# Minibinder mutations against a Streptomyces NIPSNAP family protein

The target was a NIPSNAP family protein from Streptomyces, possibly a single domain of it.

Target sequence: MITIHLTYEIDPYKLADFEEYGRRWVRLVNRFGGTHHGYFLPGEGDSDIAYALFSFGSFAEYERYRNASFEDPECQAAFELARTTRCIRRHERRFLKPLDAGM

Starting binder, 84 residues: GARARRELREARRLAAEILRLLEAGDPSADEEVLRLASRFKEIVDEYDDEELMRLQFEAWKLAFRAYDAGKRSVKVIEKLDWGP

A model of the two together, with the target as the first chain:
Amino acid sequence: MITIHLTYEIDPYKLADFEEYGRRWVRLVNRFGGTHHGYFLPGEGDSDIAYALFSFGSFAEYERYRNASFEDPECQAAFELARTTRCIRRHERRFLKPLDAGM
Amino acid sequence: GARARRELREARRLAAEILRLLEAGDPSADEEVLRLASRFKEIVDEYDDEELMRLQFEAWKLAFRAYDAGKRSVKVIEKLDWGP
Repeated sequence: MITIHLTYEIDPYKLADFEEYGRRWVRLVNRFGGTHHGYFLPGEGDSDIAYALFSFGSFAEYERYRNASFEDPECQAAFELARTTRCIRRHERRFLKPLDAGM
Repeated sequence: GARARRELREARRLAAEILRLLEAGDPSADEEVLRLASRFKEIVDEYDDEELMRLQFEAWKLAFRAYDAGKRSVKVIEKLDWGP
């Protein structure tokens, strides 16, 4: 299993647009067979920093998802939302391995 | 404006160089590819140009192929990937 960590620098005046972007991507990642763990928005600290986490069963499954997402109309619309609103100033990605805590 | 056009031309040159280095498959070029990809990402993130996004996807596919072959670091994929 692999977890994708996204760090966002957002435009705080466009937080509502970013919230819509996040709601769409929770659904879209899940539709493509991932598990979205949520978006984490600015709170008591910085006004422009957000995070997201989602997982796929393998890096190969992630690769298939990214290939399919490029041509998917709903994914294209979500990319266009970020592009036209400019709610995201920059982002960074890290590939992580989730800790199996056993419960 | 003129700055935007200049930076978009720079991004196209960066994409061409990234694609050439990835196709050549030389693992000693990883740091150069990463440096070029980091600058390319800055421009793509700022301007949201559709042609640059297409070039980014092409470079991403080559980077993934190289990673699967054991020739490239996953960090290149991290810089060339977009969206969630």

The site comprised a helical face of the target, including Phe59, Glu63, Arg66 and Phe70, and a neighbouring strand running from His91 to Phe95. The binder met it with three helices and a C-terminal tail. All structures and effects on binding were computed, and none was measured experimentally. Each variant was compared with the working design, the best obtained up to that point.

## Glu78→Arg

Binder Glu78, in helix 4, lay against target Arg93, Arg94 and Phe95 and hydrogen-bonded to the Phe95 backbone. With arginine, predicted binding was reduced. Arg78 exchanged those contacts for a salt bridge with target Glu92, perhaps because a positive charge suited the arginine-bearing stretch poorly.

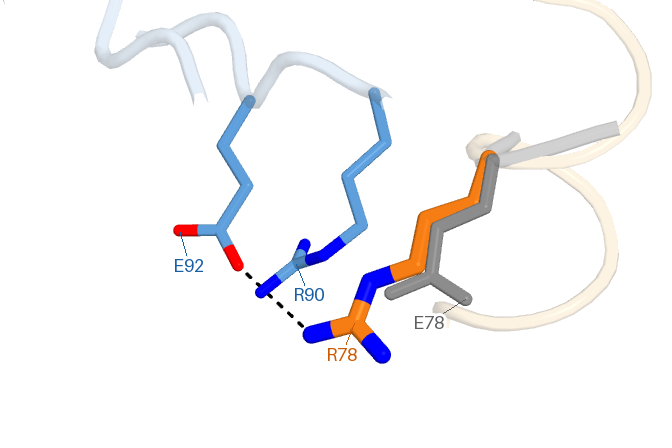
Glu78→Arg near target Arg90 and Glu92, with the old side chain gray, the new one orange and target residues blue. In every panel, a dashed line is a polar contact in that particular model; the text goes by what most predictions agree on, which may be fewer bonds.

## Phe57→Leu

Binder Phe57, in helix 3, packed against target Asn67 and Phe70. Leucine left predicted binding essentially unchanged. It retained only the Phe70 contact, suggesting that an aromatic ring was dispensable here.

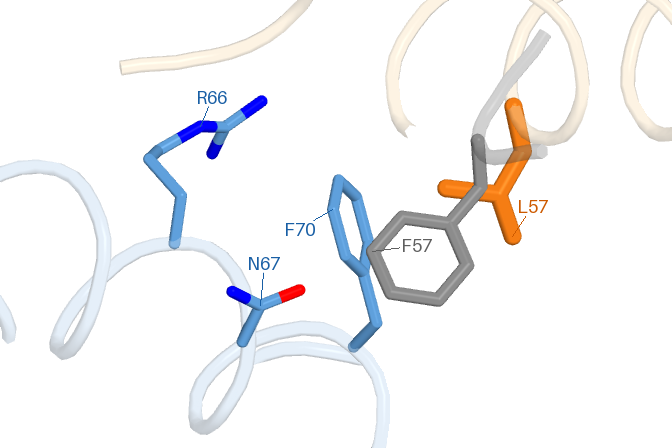
Phe57→Leu with target Arg66, Asn67 and Phe70.

## Phe57→Met

The same binder phenylalanine, resting on target Asn67 and Phe70, was changed to methionine. Predicted binding was again similar. Met57 also touched Phe70 alone, and a flexible nonpolar chain apparently sufficed.

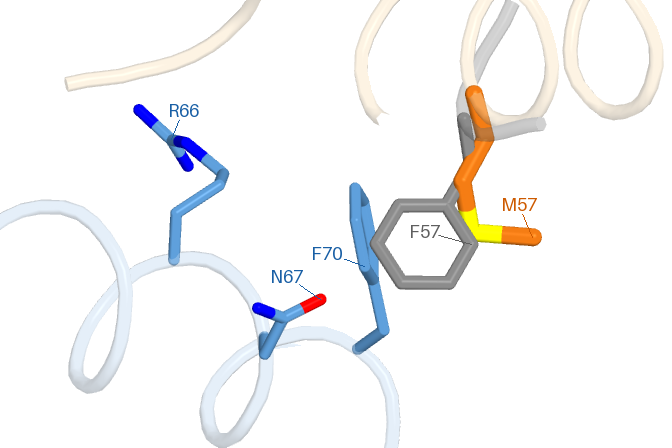
Phe57→Met with target Arg66, Asn67 and Phe70.

## Asp48→Gly

Binder Asp48, in the loop after helix 2, contacted target Arg83 and formed a salt bridge with Arg86. The glycine variant was predicted to bind better and became the working design. Gly48 scarcely reached either arginine, while binder Lys41 gained packing against target His91. The contacts did not readily explain the gain, although glycine may have eased the loop's turn.

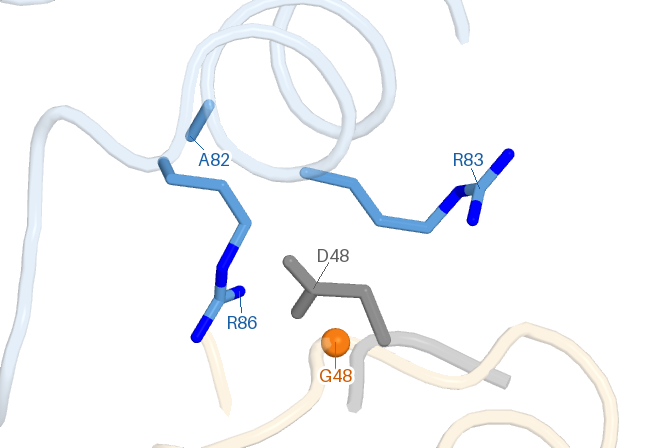
Asp48→Gly with target Ala82, Arg83 and Arg86.

## Gly48→Tyr/Asp81→Tyr

Binder Gly48 made little contact, whereas Asp81, in the tail, hydrogen-bonded to target Tyr62 and formed salt bridges with Arg66 and Arg93. The double mutation was predicted to weaken binding. Tyr48 rested on target Ala82 and Arg83, and Tyr81 on Leu6 and His91 through Arg93. Losing the charge between two arginines was a plausible cause, but the mutations were not separated.

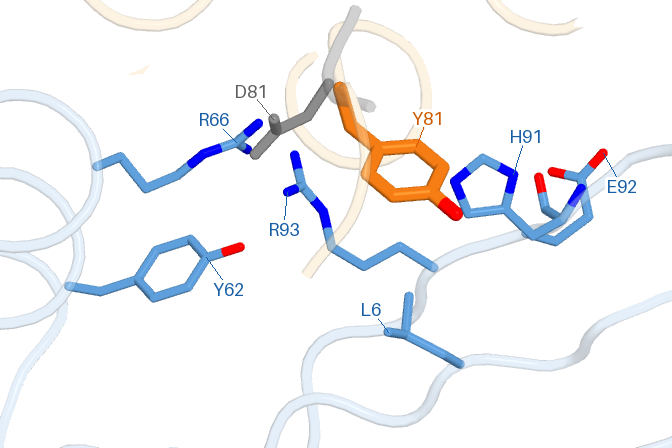
Asp81→Tyr with target Leu6, Tyr62, Arg66, His91, Glu92 and Arg93.

## Asp45→Glu/Lys61→Arg

Binder Asp45, in helix 2, grazed target Arg86 and Arg89 through His91, and Lys61, in helix 3, grazed Asn67. Together the mutations left predicted binding about the same. Glu45 formed hydrogen bonds with target Arg86 and His91, and Arg61 with Asn67. These may have done little more than replace bonds to water.

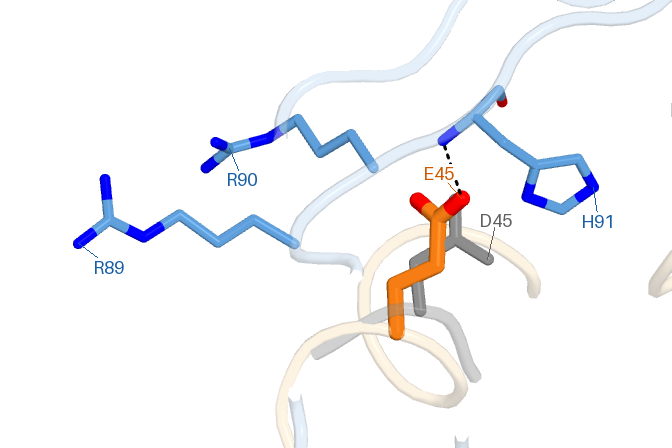
Asp45→Glu with target Arg89, Arg90 and His91.

## Phe64→Leu

Binder Phe64, in helix 3, sat against target Phe59, Tyr62 and Glu63. Leucine was neither favored nor disfavored by the calculation. It lost Tyr62 but kept the other two, and apparently covered enough of this largely aromatic patch.

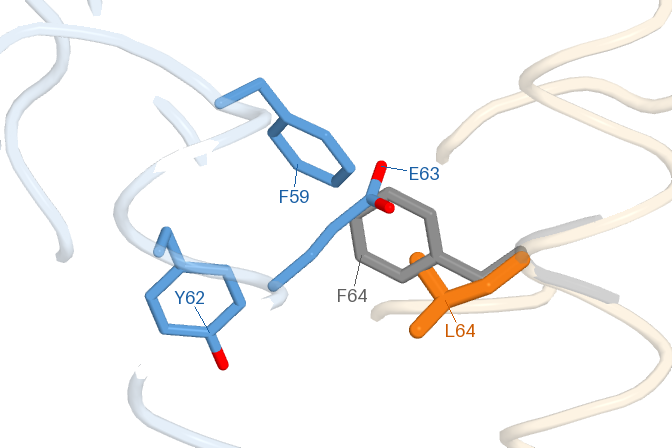
Phe64→Leu with target Phe59, Tyr62 and Glu63.

## Lys79→Ala

Binder Lys79, in helix 4, formed a salt bridge with target Glu92. Alanine improved predicted binding and was carried forward. Ala79 had no persistent target contact, but binder Glu46 gained a salt bridge with target Arg86, Asp45 a backbone hydrogen bond with Arg83, and Trp60 packing against Tyr62. The benefit was probably indirect, perhaps reflecting less positive charge near an arginine-rich surface.

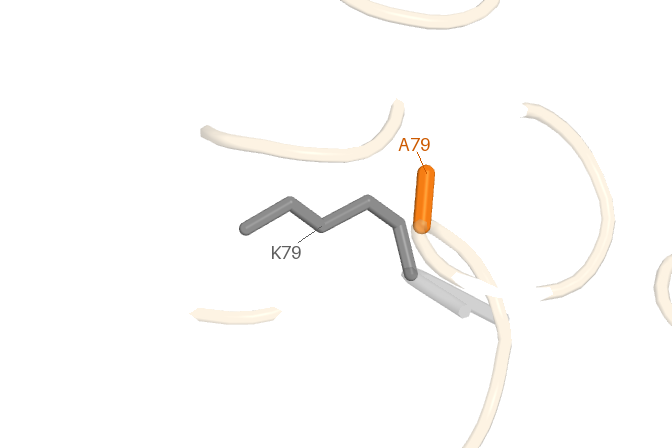
Lys79→Ala, with no target residue close enough to be drawn.

## Ile77→Thr

In the working design, binder Ile77 of helix 4 only brushed target Arg93 and Phe95. With threonine, predicted binding was weaker. Thr77 made no lasting target contact, and the bridge from binder Glu46 to target Arg86 disappeared. Isoleucine may have supported the binder's own packing better than the smaller, polar residue.

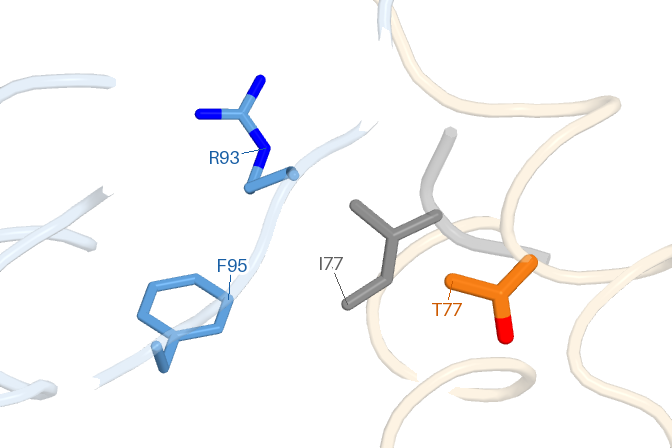
Ile77→Thr with target Arg93 and Phe95.

## Trp60→Met

Binder Trp60, in helix 3, lay against target Tyr62 and Arg66. The methionine variant was predicted to bind worse. Met60 contacted target Phe70 instead, and the binder shifted position. The broad indole ring, a good partner for both aromatic and arginine side chains, had probably helped to seat the helix.

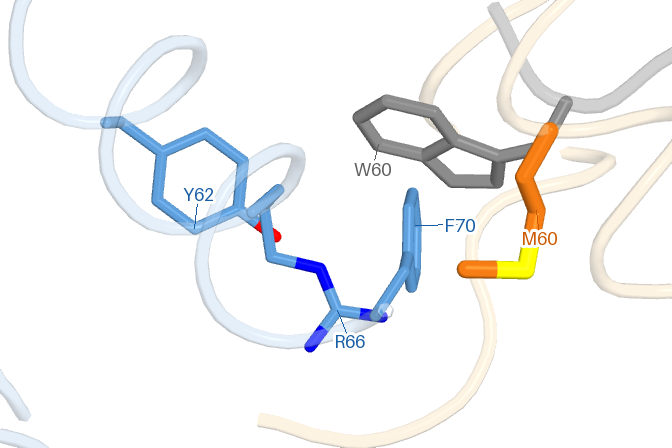
Trp60→Met with target Tyr62, Arg66 and Phe70.

## Asp81→His

Binder Asp81 formed salt bridges with target Arg66 and Arg93. Histidine greatly reduced predicted binding. It hydrogen-bonded to both arginines and Tyr62, but the salt bridges were gone and the binder moved. As in the Tyr81 variant, additional contacts apparently could not replace a compact negative charge.

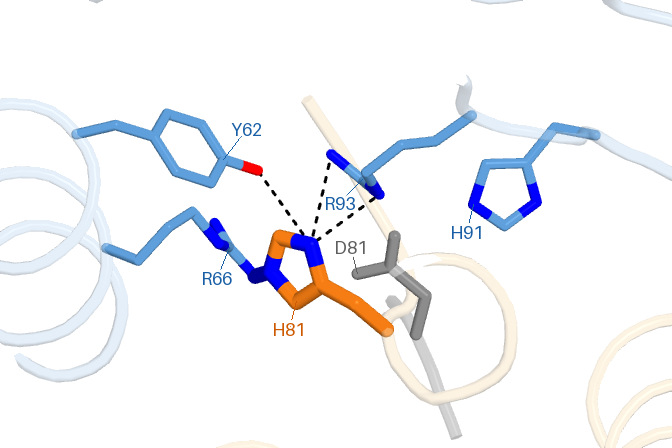
Asp81→His with target Tyr62, Arg66, His91 and Arg93.

## Tyr47→His

Binder Tyr47, in helix 2, had only marginal contact with target Arg83. Histidine was strongly disfavored by the calculation. Its contact was equally marginal, although hydrogen bonds from binder Asp45 to target Arg83 and from binder Glu78 to target Arg93 were lost. Direct contacts did not explain so large an effect; tyrosine may have stabilized the binder's fold.

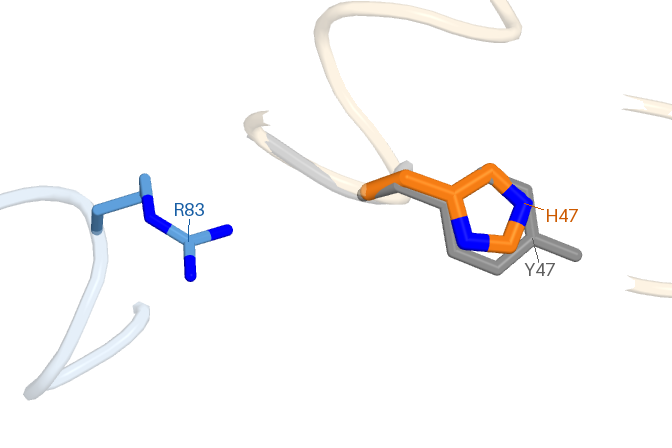
Tyr47→His with target Arg83.

## Phe57→His/Asp68→Arg

In helix 3, binder Phe57 packed against target Asn67 and Phe70, and Asp68 against Phe59. The pair was predicted to strengthen binding and entered the working design. His57 kept both contacts and added a hydrogen bond to Asn67. Arg68 stayed on Phe59 and formed a salt bridge with target Glu63, which had faced the like-charged aspartate in the starting design. Either improvement in polar matching could have been responsible.

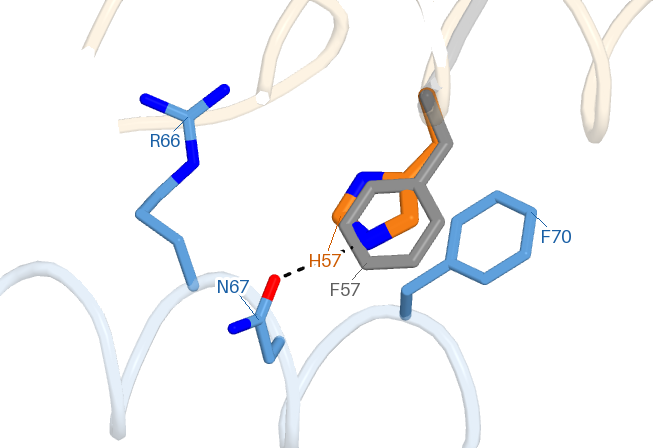
Phe57→His with target Arg66, Asn67 and Phe70.

## Phe64→Gly/Lys75→Arg

Binder Phe64 now contacted target Phe59, Tyr62, Glu63 and Phe95, while Lys75, in helix 4, skimmed Glu92. Predicted binding was much weaker with both mutations. Gly64 left the aromatic patch uncovered, and Arg75 approached the like-charged target Arg94. Either could have contributed, as could glycine's tendency to destabilize helices.

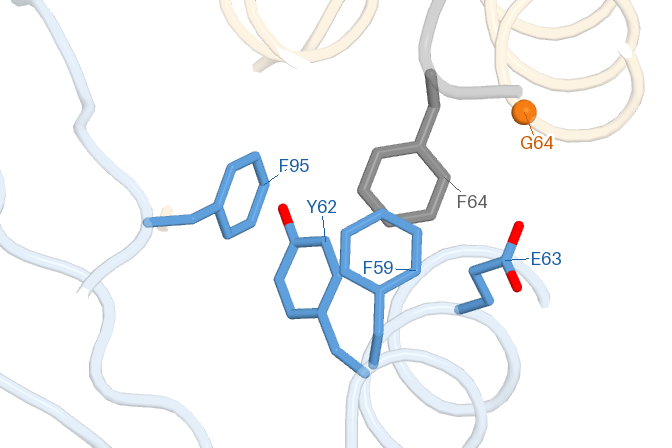
Phe64→Gly with target Phe59, Tyr62, Glu63 and Phe95.

## Trp60→Arg/Pro84→Asp

Binder Trp60 rested on target Tyr62 and Arg66. The terminal Pro84 packed against target Trp25 and Phe54, its backbone hydrogen-bonding to Tyr62 and Tyr65. This variant was predicted to bind far worse. The binder shifted, with Arg60 beside the positive target Arg66, while Asp84 gained salt bridges with Arg66 and Arg93 but sat among aromatic rings. Repulsion and charge burial were both possible causes.

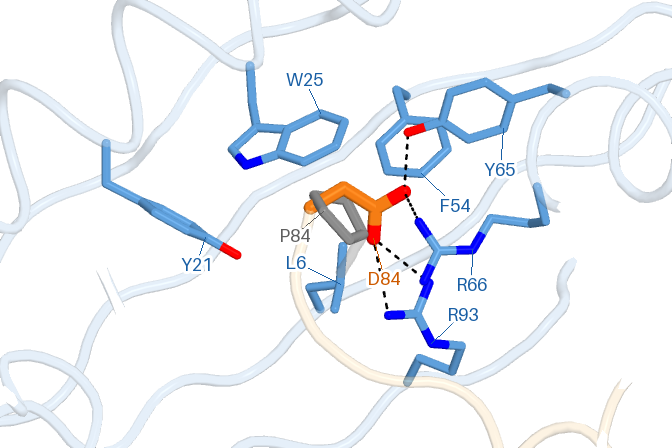
Pro84→Asp with target Trp25, Phe54, Tyr65, Arg66 and Arg93.

## Phe64→Met

Binder Phe64, spanning target Phe59, Tyr62, Glu63 and Phe95, was replaced by methionine. Predicted binding was sharply reduced. Met64 kept only Phe59 and Glu63, the binder moved, and salt bridges from binder Arg54 and Arg65 to target Glu71 and Glu63, respectively, were lost. Leucine had been tolerated with the same two contacts, so these alone did not explain the result. Methionine's flexibility may have mattered, or the working design may have come to depend more on the ring.

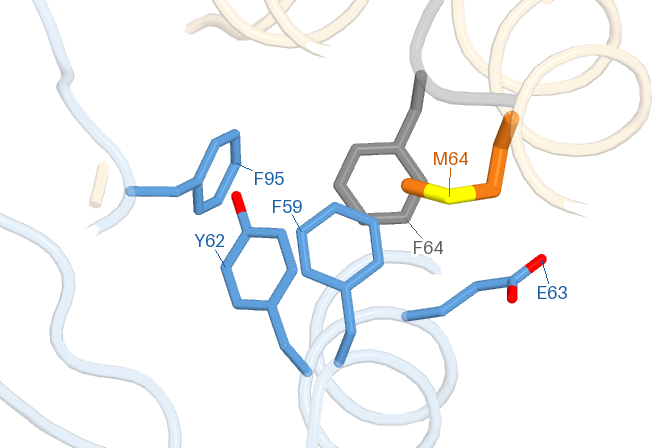
Phe64→Met with target Phe59, Tyr62, Glu63 and Phe95.

## Met53→Phe/Lys61→Arg

In helix 3, binder Met53 lightly touched target Phe70, Glu80 and Arg83, and Lys61 lightly touched Asn67. Predicted binding was effectively unchanged. Phe53 packed against Phe70, Arg61 remained peripheral, and binder Arg54 lost its bridge to target Glu71, possibly offsetting the new packing.

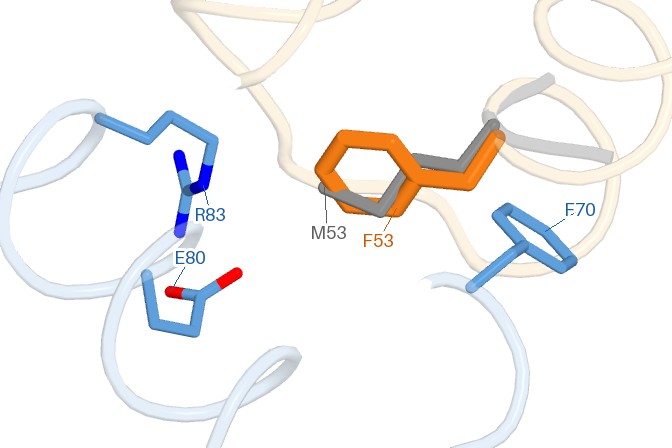
Met53→Phe with target Phe70, Glu80 and Arg83.

## Gly48→Asp/His57→Arg

Binder Gly48 lay just within reach of target Arg83, while His57 hydrogen-bonded to Asn67 and packed against it and Phe70. The combination was predicted to weaken binding substantially. Asp48 paired with Arg83 but approached the like-charged target Glu80. Arg57 kept only Phe70, and binder Arg54 lost its contacts with target Phe70 and Glu71. The result was consistent with the earlier preference for Gly48, although arginine may also have been unfavorable near target Arg66.

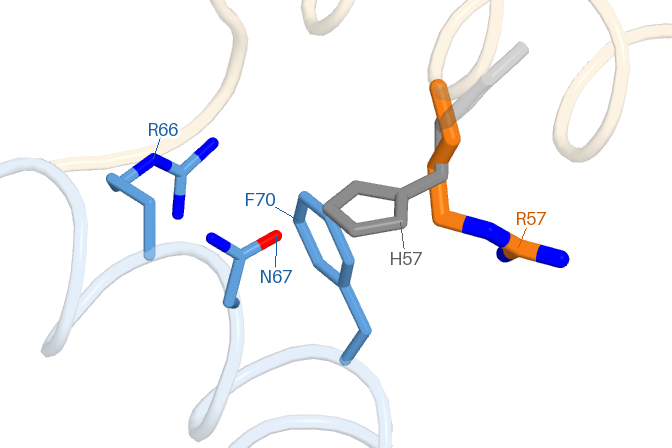
His57→Arg with target Arg66, Asn67 and Phe70.

## What the target favored

The best design carried Asp48→Gly, Phe57→His, Asp68→Arg and Lys79→Ala. It was predicted to bind far better than the starting design, and its interface was modelled with confidence.

Final sequence: GARARRELREARRLAAEILRLLEAGDPSADEEVLRLASRFKEIVDEYGDEELMRLQHEAWKLAFRAYRAGKRSVKVIEALDWGP

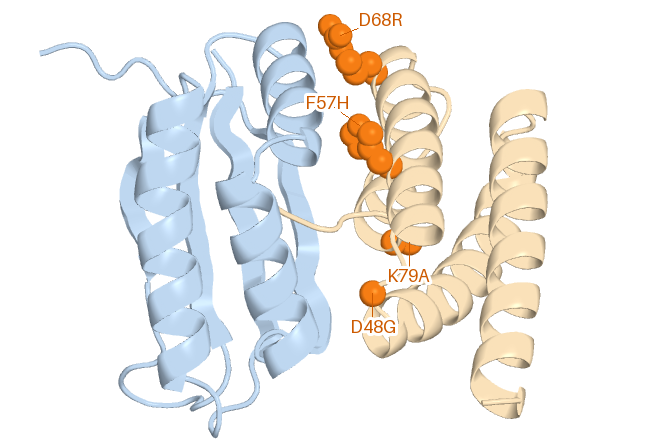
The final complex, with the target pale blue, the binder pale orange and side chains differing from the start as orange spheres.

The predictions favored large aromatic residues along binder helix 3: Trp60 against target Tyr62 and Arg66, and Phe64 against Phe59, Tyr62 and Phe95, with leucine tolerated at position 64 in an earlier background. Binder position 57 accepted several uncharged side chains on target Phe70. Histidine there was favored together with Arg68, which complemented target Glu63.

Toward the binder's C-terminus, the calculation preferred acidic residues, with Glu78 along the target strand and Asp81 between target Arg66 and Arg93. Binder Pro84 occupied the aromatic site at target Trp25 and Phe54, although it was never changed alone. Small residues were favored at binder positions 48 and 79, despite the salt bridges given up.

The predictions argued against removing the charge of binder Asp81, placing positive residues beside target arginines, and using methionine at binder positions 60 or 64. They also favored retaining binder Tyr47 and Ile77, which mattered despite making little contact with the target.